Biochemist: What is the target, and where does the binder sit?

Structural biologist: It is an AraC-type arabinose-binding/dimerisation domain-containing protein from the Microgenomates group. A nanobody covers an exposed strand, neighbouring loops and parts of nearby helices. All structures and outcomes here are computational predictions, untested by experiment.

Biochemist: The target sequence is MNTGNIIEEIKKKYPGKTIILDPEEDPTEIICEIDPTADHAERSIALAVVGKSKSHVHKKSTEVYEAIKGQLIVYTNGKKFMLQEGEKMTIKPGEVHYAEGNEAWFLTYSEPGWRLDDHIVNFKAKP

The starting nanobody, our first baseline, is QVQLVESGGGLVQPGRSLRLSCAASGYTSSIKTRAWYRQAPGKQRELVASITSKDYTTYADSVKGRFTISRDNGKNTVYLQMNSLKPEDTAVYYCNVAMGGYWGQGTQVTVSS

This is the structural model for those sequences.
């Protein structure tokens, strides 16, 4: 992904918000913590820009993805869901998932708020 | 086990400088973004600055041009250089691993005449 240009665009839209690169070298996902769990535990909002996210699962949180720019592809439950701009989908706790796009932008809403100890990536189950 | 230890706080006069440090140990996640937050009495904790391992930075508007976040990856340490301090900067400063449940115990910064 074009990391420098994406970061500049994010800073313009969400000034003063934390930006995370994953991985740090040649990121496949760039995240901006718009309303992080650090501010309150009951919900969080983050922006993500993907080529491809890691396959993961949440133990407790329900997530809603909202496609913002570009086409977002979400893999879960052995199925592929294509989201156009403005479309949403819900990901329940225990559902293994990942997302793909061509620098696709989406919001993720989490209830309870997103937490690292709820985000599980080292497992053998596939979406 | 993850530990974050802040140091460098103190009492200073307006217009002076302080440098905060945060050393991390035991952290193994691939997410390396580090941040400084602050909390004044009776107020919500607020983001001050963040930095990635590739030195992409963000700053709160209230500190831009006065504060500089930096890191030393070899020492697993992040710094906050705070110049031109104002009474409004008085707070407990916490370091954090971004997206994280890991916080230091904080270091007090007091800016007073």
């Amino acid at each position: 992904m074009n990391t420098g240009n994406i970061i500049e665009e994010i800073k313009k839209k969400y000034p003063g918000k934390t930006i995370i690169l994953d991985p740090e070298e040649d990121p496949t996902e760039i995240i901006c913590e718009i309303d992080p769990t650090a501010d309150h535990a009951e919900r969080s909002i983050a922006l993500a820009v993907v080529g491809k996210s890691k396959s993961h699962v949440h133990k407790k949180s329900t997530e809603v993805y909202e496609a913002i720019k570009g086409q977002l592809i979400v893999y879960t439950n052995g199925k592929k869901f294509m989201l156009q701009e403005g479309e949403k989908m819900t990901i329940k706790p225990g559902e293994v998932h990942y997302a793909e796009g061509n620098e696709a932008w989406f919001l993720t809403y989490s209830e309870p708020g997103w937490r690292l100890d709820d985000h599980i990536v080292n497992f053998k189950a596939k979406p | 086990q993850v530990q974050l230890v802040e140091s460098g706080g103190g009492l200073v006069q307006p217009g002076r400088s302080l440098r905060l440090s945060c050393a991390a140990s035991g952290y193994t996640s691939s997410i390396k973004t580090r941040a400084w937050y602050r909390q004044a009495p009776g107020k919500q904790r607020e983001l001050v600055a963040s930095i990635t391992s590739k030195d992409y930075t963000t700053y709160a508007d209230s500190v831009k041009g006065r504060f500089t976040i930096s890191r030393d990856n070899g020492k697993n340490t992040v710094y906050l250089q705070m110049n031109s301090l104002k009474p409004e900067d008085t707070a407990v400063y916490y370091c954090n691993v971004a997206m994280g449940g890991y916080w230091g115990q904080g270091t007090q910064v007091t800016v007073s005449s």

Numbering is sequential along each chain, and all mutations are in the nanobody. What happens with tyrosine 27 to aspartate, tyrosine 59 to leucine and methionine 99 to alanine?

Structural biologist: Predicted affinity decreases sharply, and no reliable complex emerges. Both tyrosines only graze the target, whereas Met99 in CDR3 lies against target Ile20, Ile31, Glu33 and Trp114. Alanine probably cannot fill that space, though the mutations are not separated.

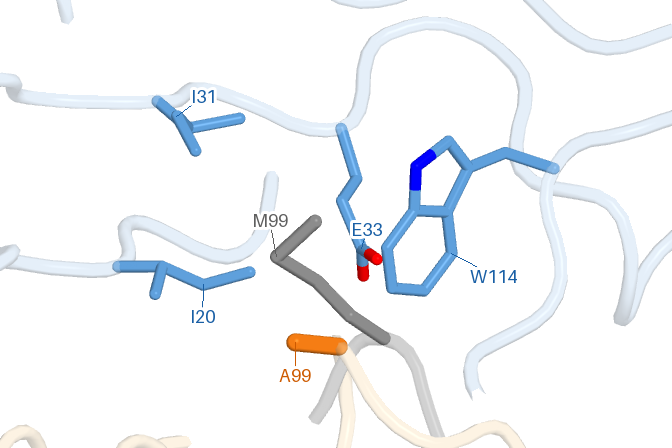
Methionine 99 to alanine near target Ile20, Ile31, Glu33 and Trp114, with the old side chain gray, the new orange and target residues blue. Only one of the repeated predictions is pictured each time, with dashes for its possible hydrogen bonds; the text counts only contacts that most of the models share.

Biochemist: What about isoleucine 31 to phenylalanine, threonine 58 to glutamine and alanine 98 to proline?

Structural biologist: Computed binding is essentially unchanged, so the baseline stays. Phe31 in CDR1 extends from target Ile20 to Asp22, Trp114 and Leu116. Gln58 in CDR2 keeps a hydrogen bond to the target's Lys17 backbone, while Pro98 trades target Ile20 for Thr18. Gains and losses may cancel.

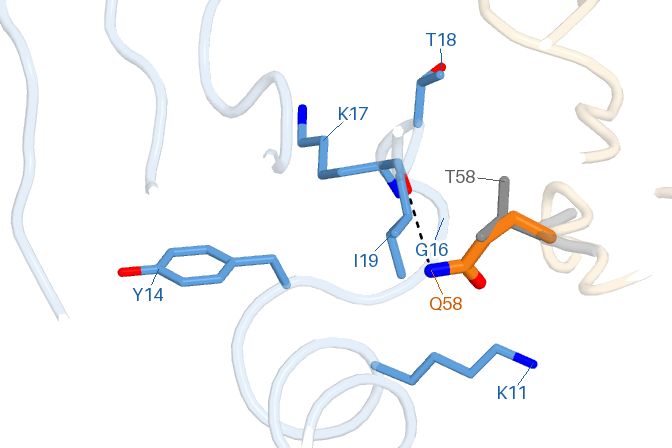
Threonine 58 to glutamine near target Lys11, Lys17 and Ile19.

Biochemist: And lysine 54 to leucine with alanine 98 to proline?

Structural biologist: The modelled interface improves greatly, making this the baseline. In CDR2, Leu54 gives up lysine's salt bridge with target Glu25 for hydrophobic contact with Leu21. Pro98 touches target Thr18 as well as Ile20, and nanobody Met99 gains a backbone-to-backbone hydrogen bond with target Leu116. Proline may stiffen CDR3 usefully, but the credit belongs to the pair.

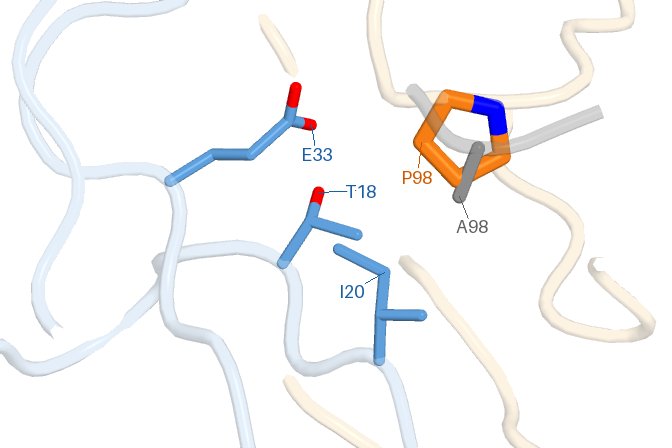
Alanine 98 to proline near target Thr18 and Ile20.

Biochemist: Serine 50 to glycine, threonine 58 to serine and glycine 100 to methionine?

Structural biologist: Computed binding goes down steeply. Gly50 in CDR2 loses target Thr18. Ser58 keeps its hydrogen bond but loses threonine's packing against target Lys11, Gly16, Lys17 and Ile19. Met100 in CDR3 reaches target Leu116, apparently too little compensation for a looser hold on the strand.

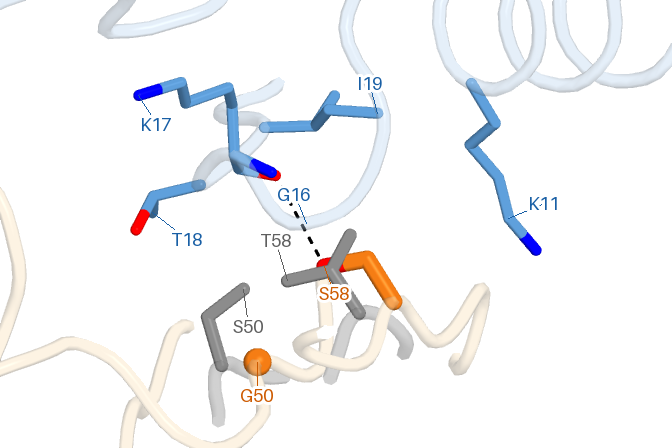
Threonine 58 to serine and serine 50 to glycine near target Lys17, Thr18 and Ile19.

Biochemist: How do isoleucine 31 to phenylalanine and threonine 58 to glutamine fare on this baseline?

Structural biologist: There is a large decrease in predicted affinity. Phe31 leaves target Ile20 and Leu116 and merely brushes Glu24, while Gln58 retains only Lys11. Nanobody Lys32 also loses target Glu24, suggesting a disturbance in both loops.

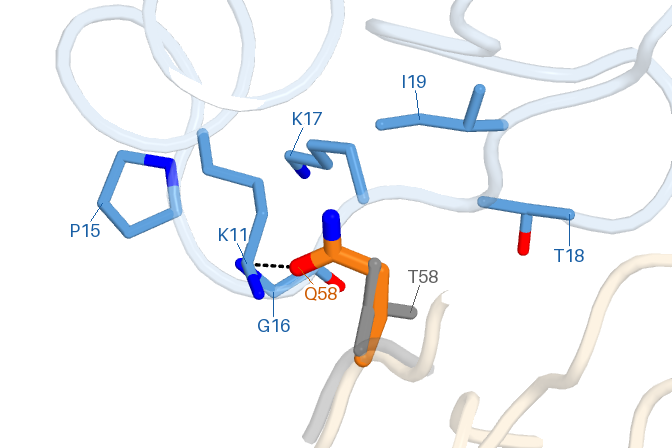
Threonine 58 to glutamine near target Lys11, Lys17 and Ile19.

Biochemist: Suppose threonine 58 to glutamine comes with threonine 28 to isoleucine?

Structural biologist: The modelled interface deteriorates. Position 28 in CDR1 makes no lasting contact either way. Gln58 keeps threonine's contacts and adds a hydrogen bond to the target's Gly16 backbone, but nanobody Tyr56 loses target Thr3 and Gly4. The longer side chain may shift CDR2.

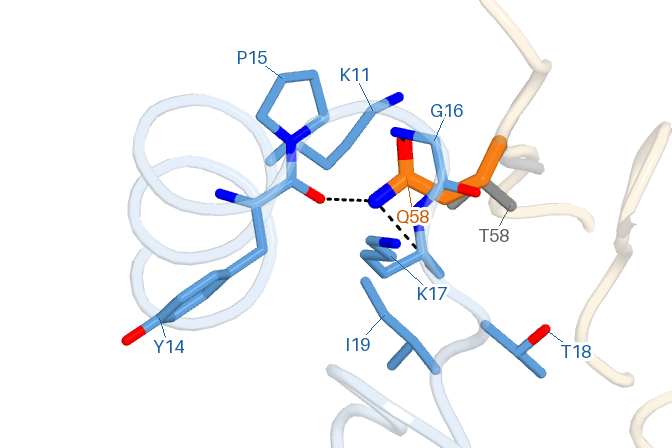
Threonine 58 to glutamine near target Gly16 and Lys17.

Biochemist: Serine 53 to arginine, leucine 54 to tyrosine and glycine 100 to tyrosine?

Structural biologist: Computed binding goes far down, without a dependable pose. In the baseline, Ser53 hydrogen-bonds to target Glu24, Leu54 meets Leu21, and Gly100 skims Trp114 and its neighbours. All three replacements are bulkier, so crowding is plausible.

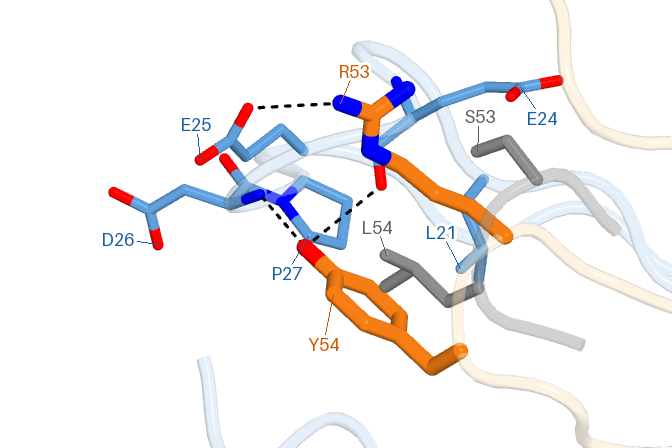
Leucine 54 to tyrosine and serine 53 to arginine near target Leu21 and Glu24.

Biochemist: What follows from lysine 32 to arginine and tyrosine 59 to lysine?

Structural biologist: Predicted affinity decreases substantially. Arg32 in CDR1 preserves the contacts with target Glu24 but comes close to target Lys54, where like charges may repel. Position 59 still just grazes target Gly16, so the contacts reveal little about its role.

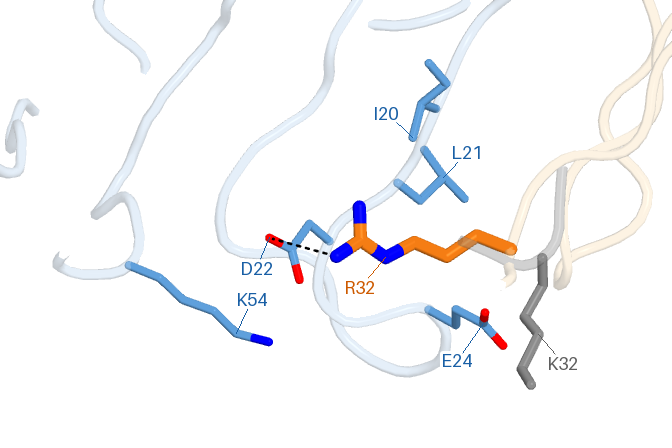
Lysine 32 to arginine near target Glu24 and Lys54.

Biochemist: Threonine 58 to asparagine and proline 98 to alanine?

Structural biologist: The modelled interface deteriorates badly, leaving no trustworthy arrangement. Thr58 and Pro98 together cover the target from Gly16 to Ile20. The starting design docks with Ala98, which casts suspicion on asparagine, lacking threonine's methyl group, or on the combination.

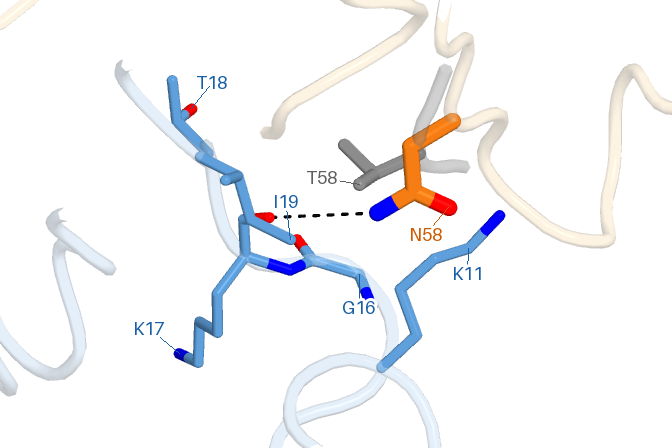
Threonine 58 to asparagine near target Lys17 and Ile19.

Biochemist: And serine 30 to arginine, tyrosine 56 to phenylalanine and proline 98 to tyrosine?

Structural biologist: Computed binding goes down heavily, and the placement becomes uncertain. Baseline Ser30 hardly meets target Glu24, while Tyr56 rests on the helix at Thr3, Gly4 and Ile7. Tyrosine may be too large for proline's spot against target Thr18 and Ile20, though any of the three could contribute.

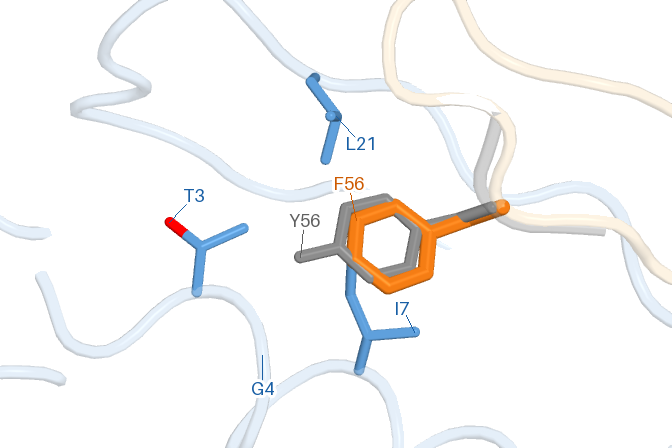
Tyrosine 56 to phenylalanine near target Thr3, Gly4 and Ile7.

Biochemist: Threonine 58 to alanine with proline 98 to leucine?

Structural biologist: A steep decrease in predicted affinity follows, with no credible complex. Alanine removes the hydroxyl and methyl beside target Lys17 and Ile19, and leucine removes proline's backbone restraint beside Thr18 and Ile20. Either could loosen the fit.

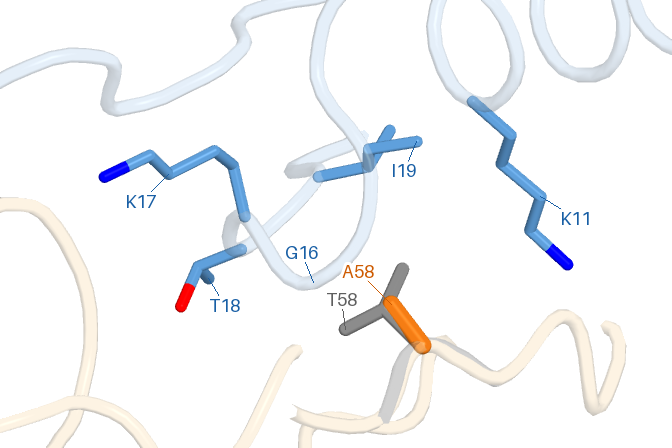
Threonine 58 to alanine near target Lys17 and Ile19.

Biochemist: What about isoleucine 31 to leucine and leucine 54 to threonine?

Structural biologist: The modelled interface deteriorates severely, and docking is unreliable. Leucine branches differently from the isoleucine touching target Ile20 and Leu116, and threonine offers target Leu21 less hydrophobic surface. Shape may matter even in conservative mutations.

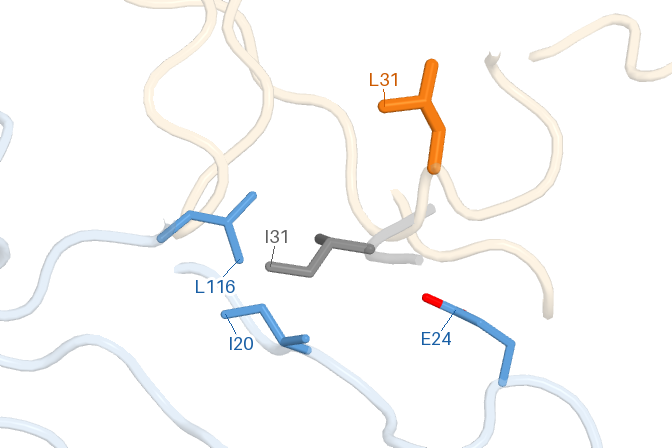
Isoleucine 31 to leucine, laid onto the baseline pose, near target Ile20 and Leu116.

Biochemist: Serine 30 to asparagine, serine 50 to arginine and serine 53 to alanine?

Structural biologist: Computed binding goes down drastically, with no convincing pose. Ser30 is peripheral, but arginine puts bulk and charge where Ser50 meets target Thr18, near Lys17. Alanine also lacks the hydroxyl that Ser53 offers target Glu24. Both are plausible costs.

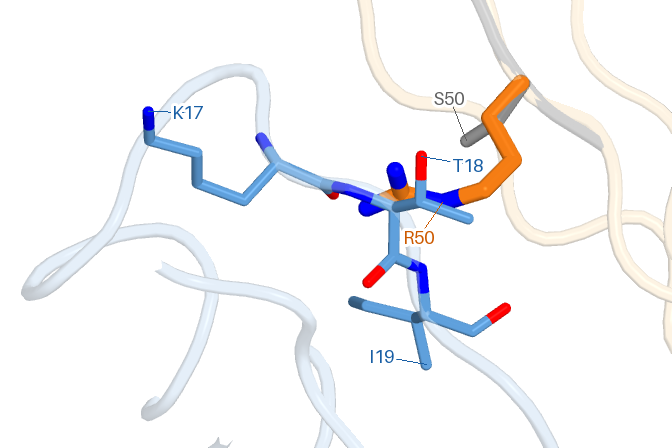
Serine 50 to arginine, laid onto the baseline pose, near target Lys17 and Thr18.

Biochemist: Aspartate 55 to glycine and threonine 58 to serine?

Structural biologist: Predicted affinity decreases. Position 55 in CDR2 stays clear of the target. Ser58 keeps the bond to the target's Lys17 backbone but packs only against Gly16, and framework Leu47 loses target Thr18. Threonine's methyl again appears useful.

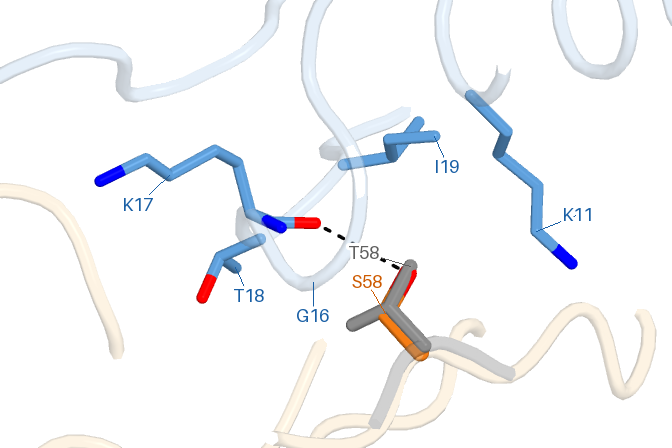
Threonine 58 to serine near target Gly16, Lys17 and Ile19.

Biochemist: Tyrosine 56 to phenylalanine and threonine 57 to serine?

Structural biologist: The modelled interface deteriorates markedly. Phe56 keeps target Ile7 but loses Thr3 and Gly4, suggesting that the hydroxyl extends the ring's reach along the helix. Ser57 preserves its backbone hydrogen bond to target Lys11, while nanobody Leu47 loses target Thr18.

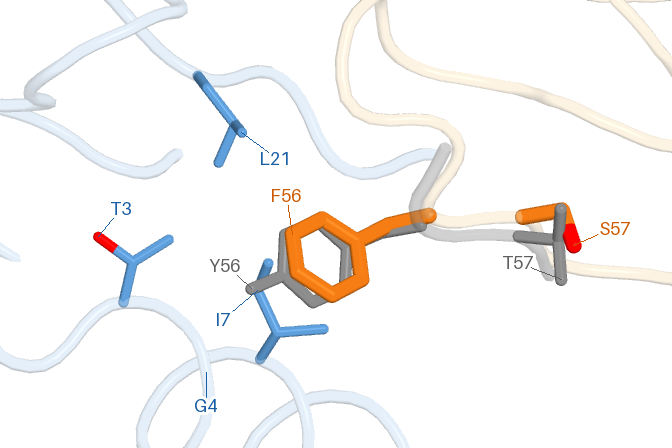
Tyrosine 56 to phenylalanine and threonine 57 to serine, with target Thr3, Gly4 and Ile7.

Biochemist: Threonine 28 to isoleucine, isoleucine 31 to phenylalanine and aspartate 55 to glycine?

Structural biologist: Computed binding goes up, and this variant becomes the baseline. Phe31 keeps target Ile20 and adds Asp22 and Trp114, while nanobody Ser30 takes over target Leu116. Positions 28 and 55 remain out of contact but could affect loop shape. Each mutation has appeared in a poorer variant that also replaced Thr58, so that replacement may have masked a benefit.

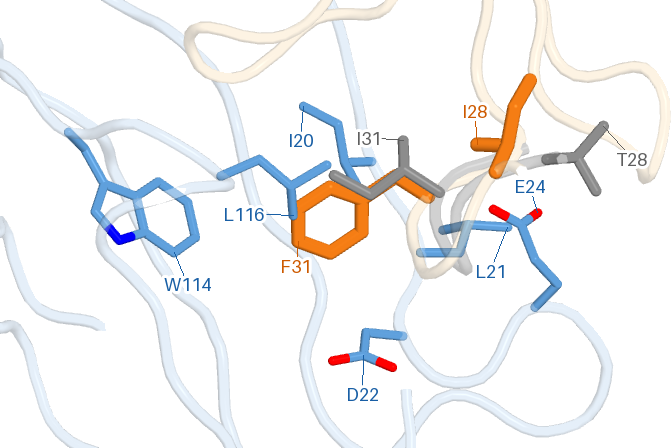
Isoleucine 31 to phenylalanine and threonine 28 to isoleucine, with target Ile20, Asp22 and Trp114.

Biochemist: Threonine 33 to valine, proline 98 to asparagine and glycine 100 to threonine?

Structural biologist: Predicted affinity decreases greatly, and no reliable pose remains. Valine matches the shape of Thr33 in CDR1 but cannot supply its hydrogen bond to the target's Ile19 backbone. Asparagine brings polarity beside target Ile20, and threonine may crowd the space near Trp114.

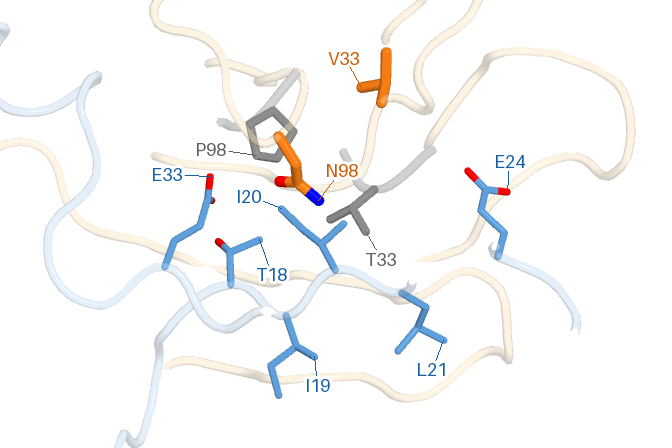
Proline 98 to asparagine and threonine 33 to valine near target Thr18, Ile19 and Ile20.

Biochemist: Phenylalanine 31 to tyrosine, threonine 33 to methionine and leucine 54 to phenylalanine?

Structural biologist: The modelled interface deteriorates sharply, with no dependable docking. All three side chains grow where the baseline already meets target Ile20, Leu21 and Trp114, and methionine also removes the hydroxyl facing Ile19. Overfilling is a reasonable inference.

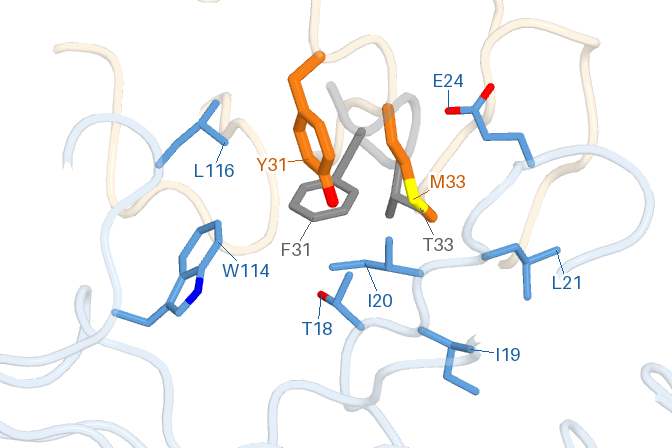
Phenylalanine 31 to tyrosine and threonine 33 to methionine near target Ile19, Ile20 and Trp114.

Biochemist: Which design is best overall?

Structural biologist: The one carrying Ile28, Phe31, Leu54, Gly55 and Pro98. Its interface is confidently modelled, and its predicted affinity is far above the starting design's.

Its sequence is QVQLVESGGGLVQPGRSLRLSCAASGYISSFKTRAWYRQAPGKQRELVASITSLGYTTYADSVKGRFTISRDNGKNTVYLQMNSLKPEDTAVYYCNVPMGGYWGQGTQVTVSS

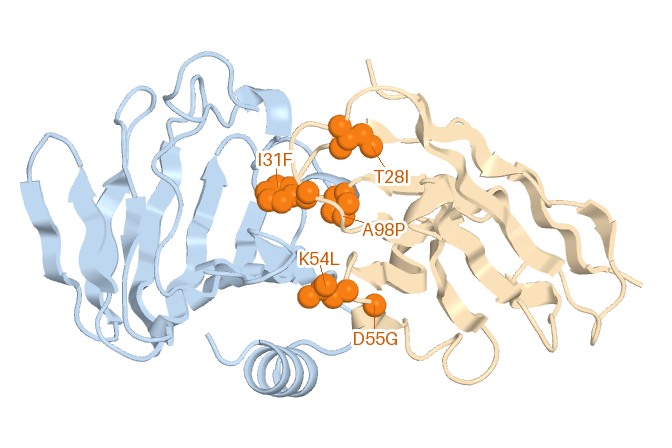
The whole final complex, with the target pale blue, the nanobody pale orange and side chains differing from the start as orange spheres.

Biochemist: What does this target want from a binder?

Structural biologist: The predictions favor close hydrophobic cover of its strand and the adjoining surface: nanobody Phe31 and Met99 against target Ile20 and Trp114, Pro98 against Thr18 and Ile20, and Leu54 against Leu21. Small hydroxyl-bearing residues suit the edges, with nanobody Thr33 and Thr58 bonding to the target backbone, Ser50 meeting Thr18 and Ser53 engaging Glu24. Nanobody Tyr56 covers the target's first helix.

They disfavor replacing Thr58, shortening Met99, removing those hydroxyls, adding bulk at nanobody positions 50, 53, 98 or 100, and bringing positive charge near target Lys54. Because the mutations come in groups, each preference for a single position remains an inference.